# Designing an antibody Fv against a Paenibacillus cyclic nucleotide-binding domain-containing protein

Target sequence: MPKQRQLIEPSDFERMRVFQQPISIFLQGELIGENVIIQSHDEELVLSTIGEWYVKANCQFLSKR

Starting Fv, numbered sequentially along each chain: VH: QVQLVQSGAEVKKPGSSVKVSCKASGGSYKYIVISWVRQAPGQGLEWMGWILLSKGWKNYAQKFQGRVIITADESSNTAYMELNSLKSEDTAVYYCAKIKPSENDIYIISARGGLDIWGQGTMVTVSS VL: DIVLTQTPLSLPVSLGDQASISCRSSQSLVDSNGITYLHWYLQKPGQSPKLLIYKVSNRASGVPDRFSGSGSGTDFTLKISRVEAEDLGVYFCSQSLDSSSITFGAGTKLELK

In silico complex, binder last:
Amino acid sequence: MPKQRQLIEPSDFERMRVFQQPISIFLQGELIGENVIIQSHDEELVLSTIGEWYVKANCQFLSKR
Amino acid sequence: QVQLVQSGAEVKKPGSSVKVSCKASGGSYKYIVISWVRQAPGQGLEWMGWILLSKGWKNYAQKFQGRVIITADESSNTAYMELNSLKSEDTAVYYCAKIKPSENDIYIISARGGLDIWGQGTMVTVSS
Amino acid sequence: DIVLTQTPLSLPVSLGDQASISCRSSQSLVDSNGITYLHWYLQKPGQSPKLLIYKVSNRASGVPDRFSGSGSGTDFTLKISRVEAEDLGVYFCSQSLDSSSITFGAGTKLELK
């Protein structure tokens, strides 16, 4: 598997948003979002371009390589 | 249960703008998403855009991009739809409607649900 | 743009008849998680639309069990087992696969013969 980086800081999310780079989203080890593109984010939520919001406190967000 | 109440009917001249309000009341769900849909007389339904009331995050239908402005006032739980450069073909009933939350939405909130609660509609007539 | 084609556009019935309305999508409405984003609405004369069925087959709150939805991929059907007077009006299918591009079918008018 290519090395993945966890998105943690606001700047991690903003970098993926600006460059429209795909992320993977996990809940308790289970993949719940694949090839997700960030449209907006704040301290609570991540909004995908297709209209899904993910709760940051409950999810892990990983960049693809 | 959420209820949606819209502002009253309007008569407008071509080239002007209209701003329709949609006040959400009742219910306890904090992530209310309001969609705007219009219906010209005797015609079908046409989606215009949606907005998340609490954060102002939004999307517009491509057809209306550049002419529609959808906004929210979180303190009053009210969404607004403004349509600019009005033409006679913009004569329609304009509806606001709430997107149904996902049944398992503790972790994921969706704007991809059906429209489960509708406002009463606002007739906008554009005539010279 | 995903086009939804409803047939028939007009469906004359007698009360008590079974009615069947078709909606065909120009593209699959199934997402990567296997969820299908096809919904049905009824608009009675002079009223706002009302959600009947969401995600193919789930009845919305308060919708009688004489309404059922089925289908997969691109072909969907709404059935009414015994038409009542309160069921008359225009039925729309709608898709929300991508929430930036929501579309509706042209409608099917259910009316008395």

All structures and effects described here came from a prediction model, not from measurement, and may not reflect real binding.

## CDR-H3 and the surroundings of target E52

Heavy-chain R112->M was predicted to weaken binding. The arginine in CDR-H3 had rested against target I50 and E52 and formed a salt bridge with E52. Methionine kept the packing but had no charge to offer, which probably explained the cost. Heavy-chain S110 also lost its hydrogen bond to E52.

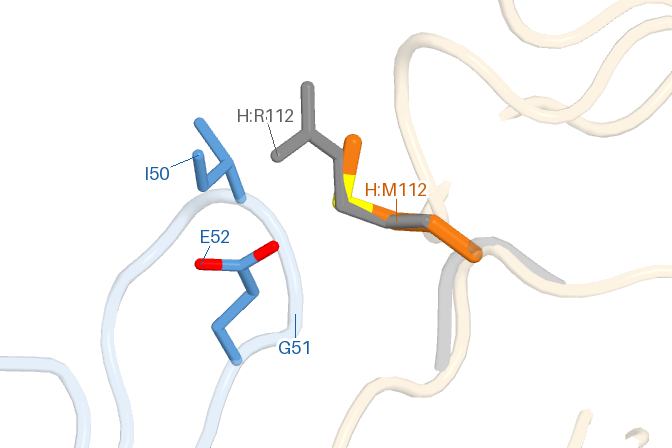
Heavy-chain R112->M beside target I50, G51 and E52, with the old side chain gray, the new one orange and the target blue. Dashes in these pictures mark polar contacts in a single prediction; only those that persist from model to model count as bonds in the text.

Heavy-chain I108->R, in the same loop, was favored by the calculation and became the parent. Isoleucine had lain against target I32, E52 and Y54. Arginine still reached E52 and Y54, adding a salt bridge to E52 and a hydrogen bond to the I32 backbone. A long side chain with a polar tip seemed to suit this partly acidic surface.

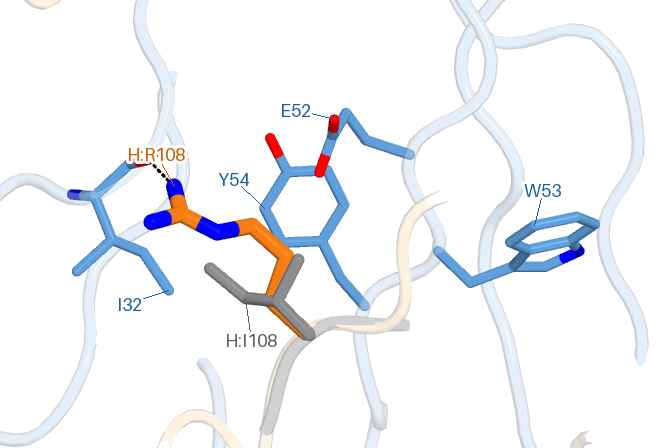
Heavy-chain I108->R with target I32, E52, W53 and Y54.

Heavy-chain Y107->N left predicted binding about the same and was not kept. Like tyrosine, asparagine touched target L27 and N58 and made a backbone hydrogen bond with V55, so the ring appeared dispensable. It gained a hydrogen bond to N58, while heavy-chain R108 lost its bridge to E52.

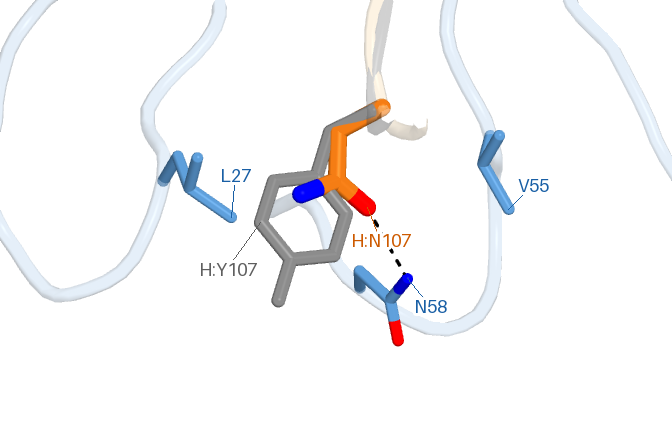
Heavy-chain Y107->N with target L27, V55 and N58.

The calculation strongly disfavored heavy-chain K30->R/S110->Y. In CDR-H1, arginine preserved lysine's salt bridge with target E44. At 110, a hydrogen bond to target E52 gave way to ring packing. Light-chain S99 lost its hydrogen bonds to target I50, heavy-chain W50 left target L47, and light-chain D31 approached the like-charged E52. Crowding by tyrosine was plausible, though this mutant could not separate the mutations.

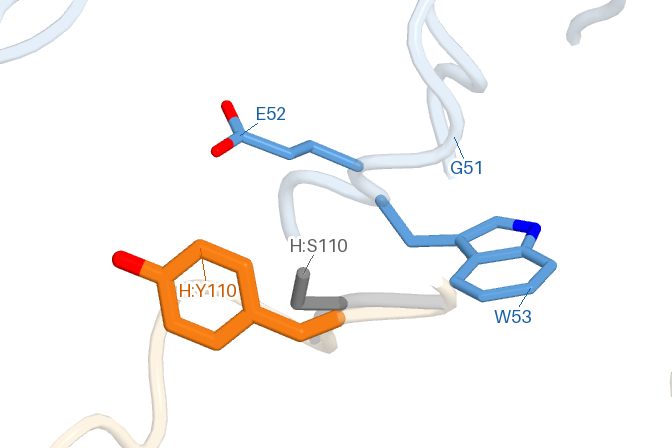
Heavy-chain S110->Y with target G51, E52 and W53.

## The heavy-chain loops across the target strands

Heavy-chain W57->L was predicted to weaken binding greatly. This CDR-H2 tryptophan had covered target S40, H41, D42, L45, L47 and W53. With leucine, the model could not place the complex reliably, suggesting that the broad ring was an anchor.

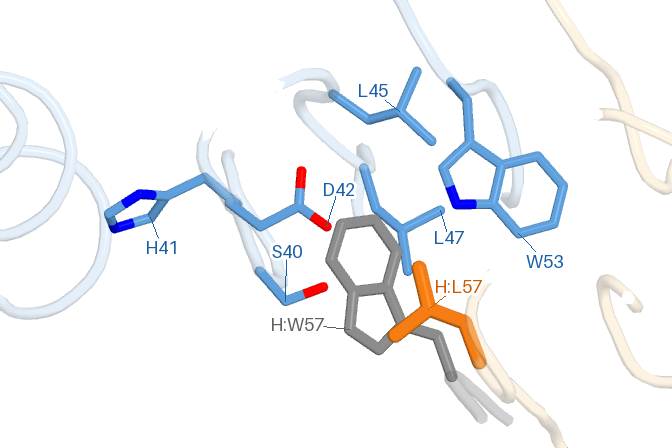
Heavy-chain W57->L with target S40, H41, D42, L45, L47 and W53.

Nearby, heavy-chain N59->R was disfavored by the calculation. Arginine retained asparagine's hydrogen bond to target Q39, packed against Q39 and T49, and bonded to the T49 backbone. These added contacts did not explain the setback.

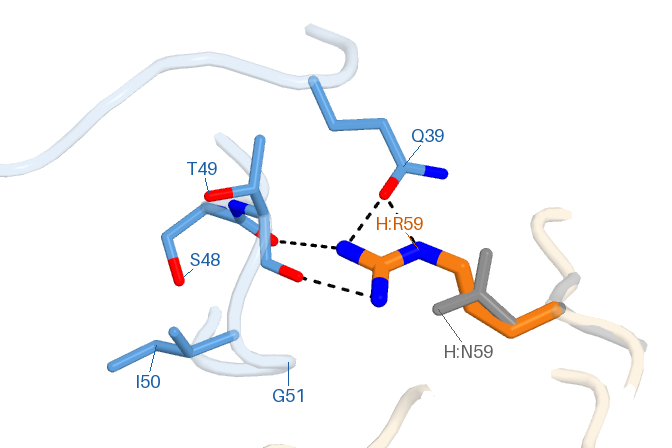
Heavy-chain N59->R with target Q39, S48, T49, I50 and G51.

For heavy-chain S110->F, predicted binding fell sharply. Phenylalanine leaned on target E52 where serine had made a hydrogen bond, and heavy-chain Y107 lost touch with target N58. Here the ring alone did the damage. Together with the tyrosine mutant, this suggested that position 110 had little room for bulk.

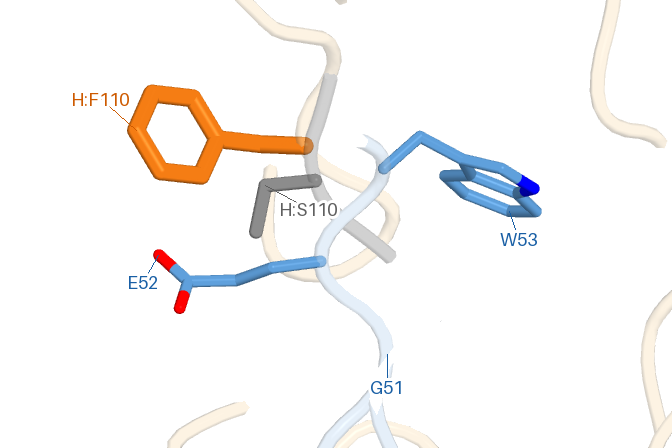
Heavy-chain S110->F with target G51, E52 and W53.

Heavy-chain I109->Y was predicted to strengthen binding, and this mutant became the parent. Tyrosine kept isoleucine's backbone hydrogen bond and packing with target W53 and extended to V55, perhaps covering this hydrophobic patch better. Heavy-chain Y31 gained contact with W53 as heavy-chain W50 and W57 lost it. The gain came even though heavy-chain S110 lost its bond to target E52 and light-chain D31 drew near that carboxylate.

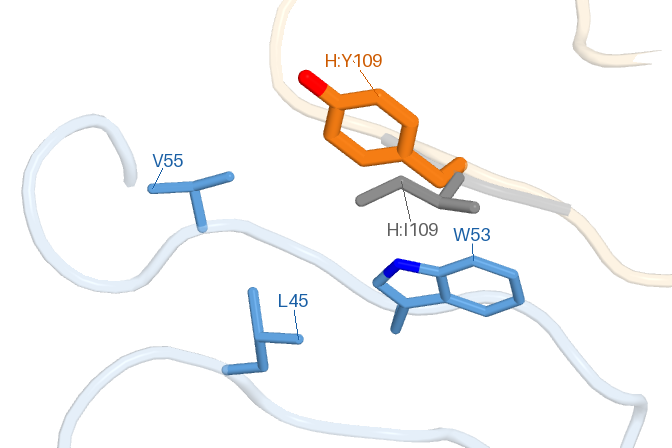
Heavy-chain I109->Y with target L45, W53 and V55.

The calculation disfavored heavy-chain W57->F. Phenylalanine held on to target S40, L45 and L47 but not H41 or D42, and heavy-chain Y109 slipped off target V55. A smaller aromatic ring apparently did only part of tryptophan's job.

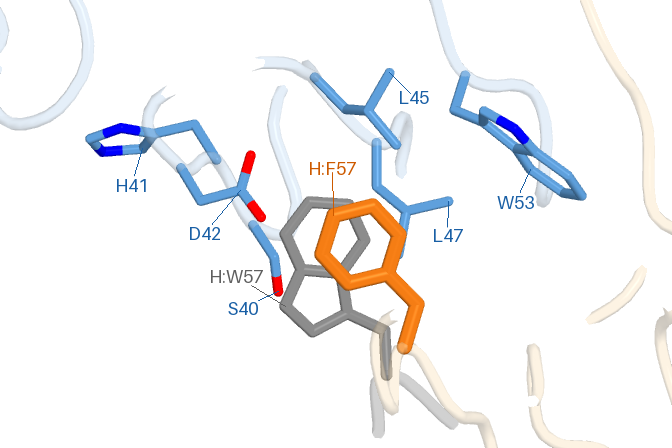
Heavy-chain W57->F with target S40, H41, D42, L45, L47 and W53.

Heavy-chain Y31->L/L52->E made little difference to predicted binding, so the parent stayed. Both positions, in CDR-H1 and CDR-H2, still touched target W53, but 31 no longer reached L45. Heavy-chain W50 and W57 returned to W53, heavy-chain S110 regained its bond to target E52, and light-chain D31 moved away from E52, while heavy-chain Y109 lost V55. Gains and losses may have cancelled.

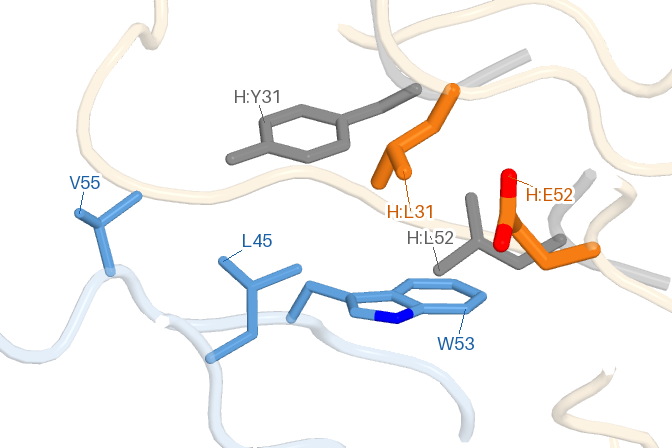
Heavy-chain Y31->L/L52->E with target L45, W53 and V55.

## The light-chain loops and their heavy-chain partners

Heavy-chain P101->V/light-chain N33->R was favored by the calculation, and both mutations were carried forward. In CDR-H3, proline had made no consistent contact, whereas valine packed against target W53. In CDR-L1, asparagine had only grazed target I32, whereas arginine formed a salt bridge with E52. Heavy-chain S110 bonded to E52 again, and heavy-chain A111 shifted its packing from target G51 to W53. Each mutation suited its surroundings, but neither was tested alone.

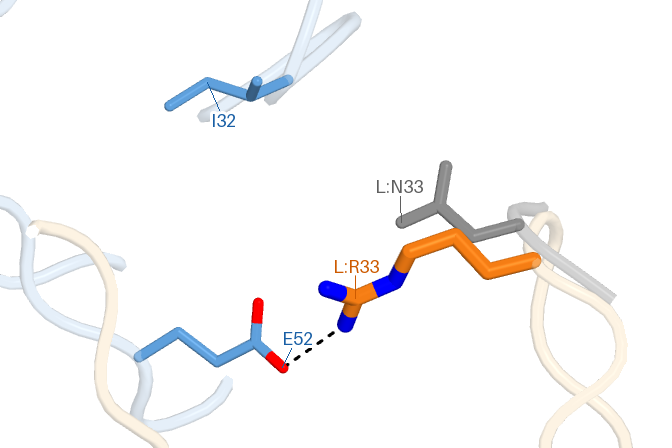
Light-chain N33->R with target I32 and E52.

Light-chain D98->N, in CDR-L3, was neutral in the calculation and was not adopted. Both side chains rested on target I50, a contact that did not seem to depend on charge.

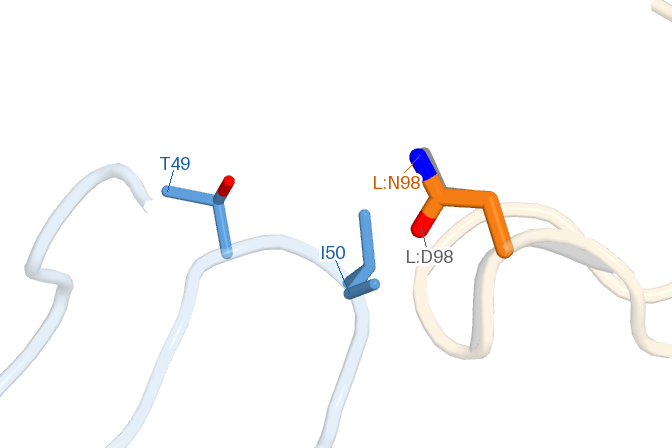
Light-chain D98->N with target T49 and I50.

A large loss of binding was predicted for heavy-chain V101->G/R112->V. Glycine gave up the contact with target W53, and valine at 112 lost the E52 salt bridge and merely brushed I50 and G51. Heavy-chain S110 also left E52 and heavy-chain K58 lost its hydrogen bond to target Q39, although heavy-chain A111 regained G51. The result agreed with the methionine mutant at 112, but the cost could not be divided between the mutations.

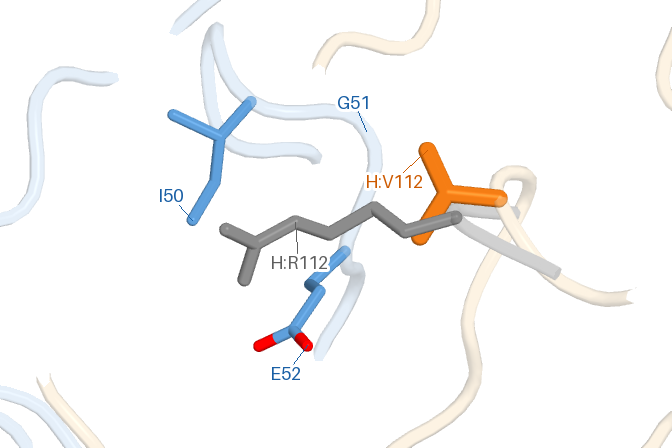
Heavy-chain R112->V with target I50, G51 and E52.

With light-chain V30->L, predicted binding was essentially unchanged, and the parent was retained. Neither side chain at this CDR-L1 position made lasting contact with the target.

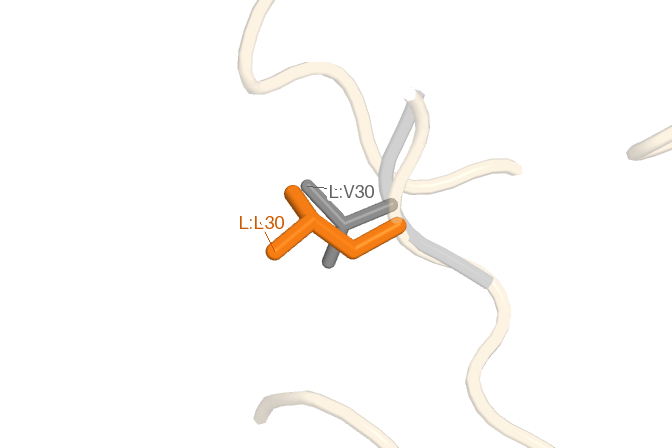
Light-chain V30->L, with no target residue near enough to draw.

Heavy-chain W50->R/light-chain S100->G was neither favored nor disfavored by the calculation and was set aside. The CDR-H2 tryptophan had packed on target L47, while arginine only skimmed Q39, L47 and G51. In CDR-L3, glycine dropped serine's faint contact with target T49, and light-chain D98 came off target I50. These contacts were probably peripheral.

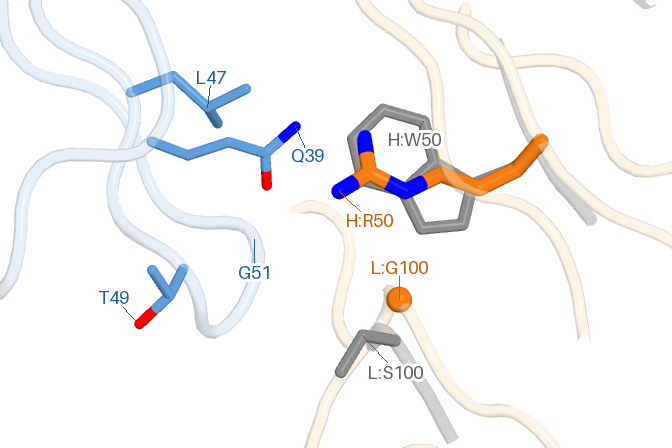
Heavy-chain W50->R/light-chain S100->G with target Q39, L47, T49 and G51.

Heavy-chain W57->H was strongly disfavored by the calculation. Histidine hydrogen-bonded to target S40 and D42 and kept most of tryptophan's contacts, but lost L45. Heavy-chain Y31 also left L45, heavy-chain K55 stopped packing on D42, and heavy-chain K58 lost its bond to Q39. New links from K55 to target E43 and from light-chain S100 to the target T49 backbone did not compensate. As with leucine and phenylalanine, the likely shortfall was tryptophan's broad hydrophobic surface.

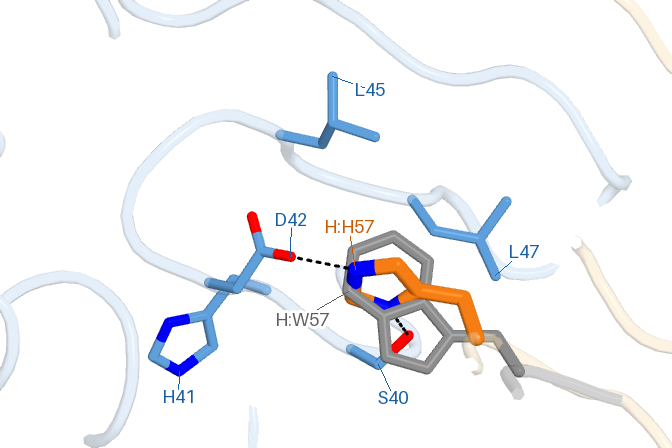
Heavy-chain W57->H with target S40, H41, D42, L45 and L47.

## What the target surface called for

The best design combined heavy-chain P101->V/I108->R/I109->Y with light-chain N33->R. It had a confidently modelled interface and was predicted to bind far better than the starting Fv.

Final Fv: VH: QVQLVQSGAEVKKPGSSVKVSCKASGGSYKYIVISWVRQAPGQGLEWMGWILLSKGWKNYAQKFQGRVIITADESSNTAYMELNSLKSEDTAVYYCAKIKVSENDIYRYSARGGLDIWGQGTMVTVSS VL: DIVLTQTPLSLPVSLGDQASISCRSSQSLVDSRGITYLHWYLQKPGQSPKLLIYKVSNRASGVPDRFSGSGSGTDFTLKISRVEAEDLGVYFCSQSLDSSSITFGAGTKLELK

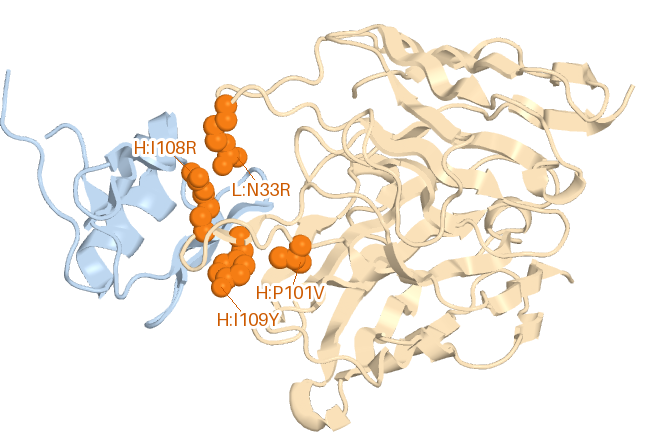
The final complex, with the target pale blue, the Fv pale orange and the mutated side chains as orange spheres.

The predicted interface rested on backbone hydrogen bonds from heavy-chain 107, 109 and 111 to target V55, W53 and G51, and from light-chain S99 to target I50. Around that frame, the predictions favored tryptophan at heavy-chain 57, over the target patch from S40 to L47, and nonpolar packing on target W53, with tyrosine at heavy-chain 109 and possibly valine at 101.

They also favored positive charge near target E52. Heavy-chain R112 and light-chain R33 formed the final salt bridges there, although R33 was only tested in a pair. Heavy-chain R108 ended up against target I32 and Y54, bonded to the I32 backbone. Heavy-chain K55 paired with target D42 and E44 but was never varied.

The changes to avoid, by these predictions, were a smaller side chain at heavy-chain 57, an aromatic ring in place of the small serine at 110, an uncharged residue at 112 and arginine at 59.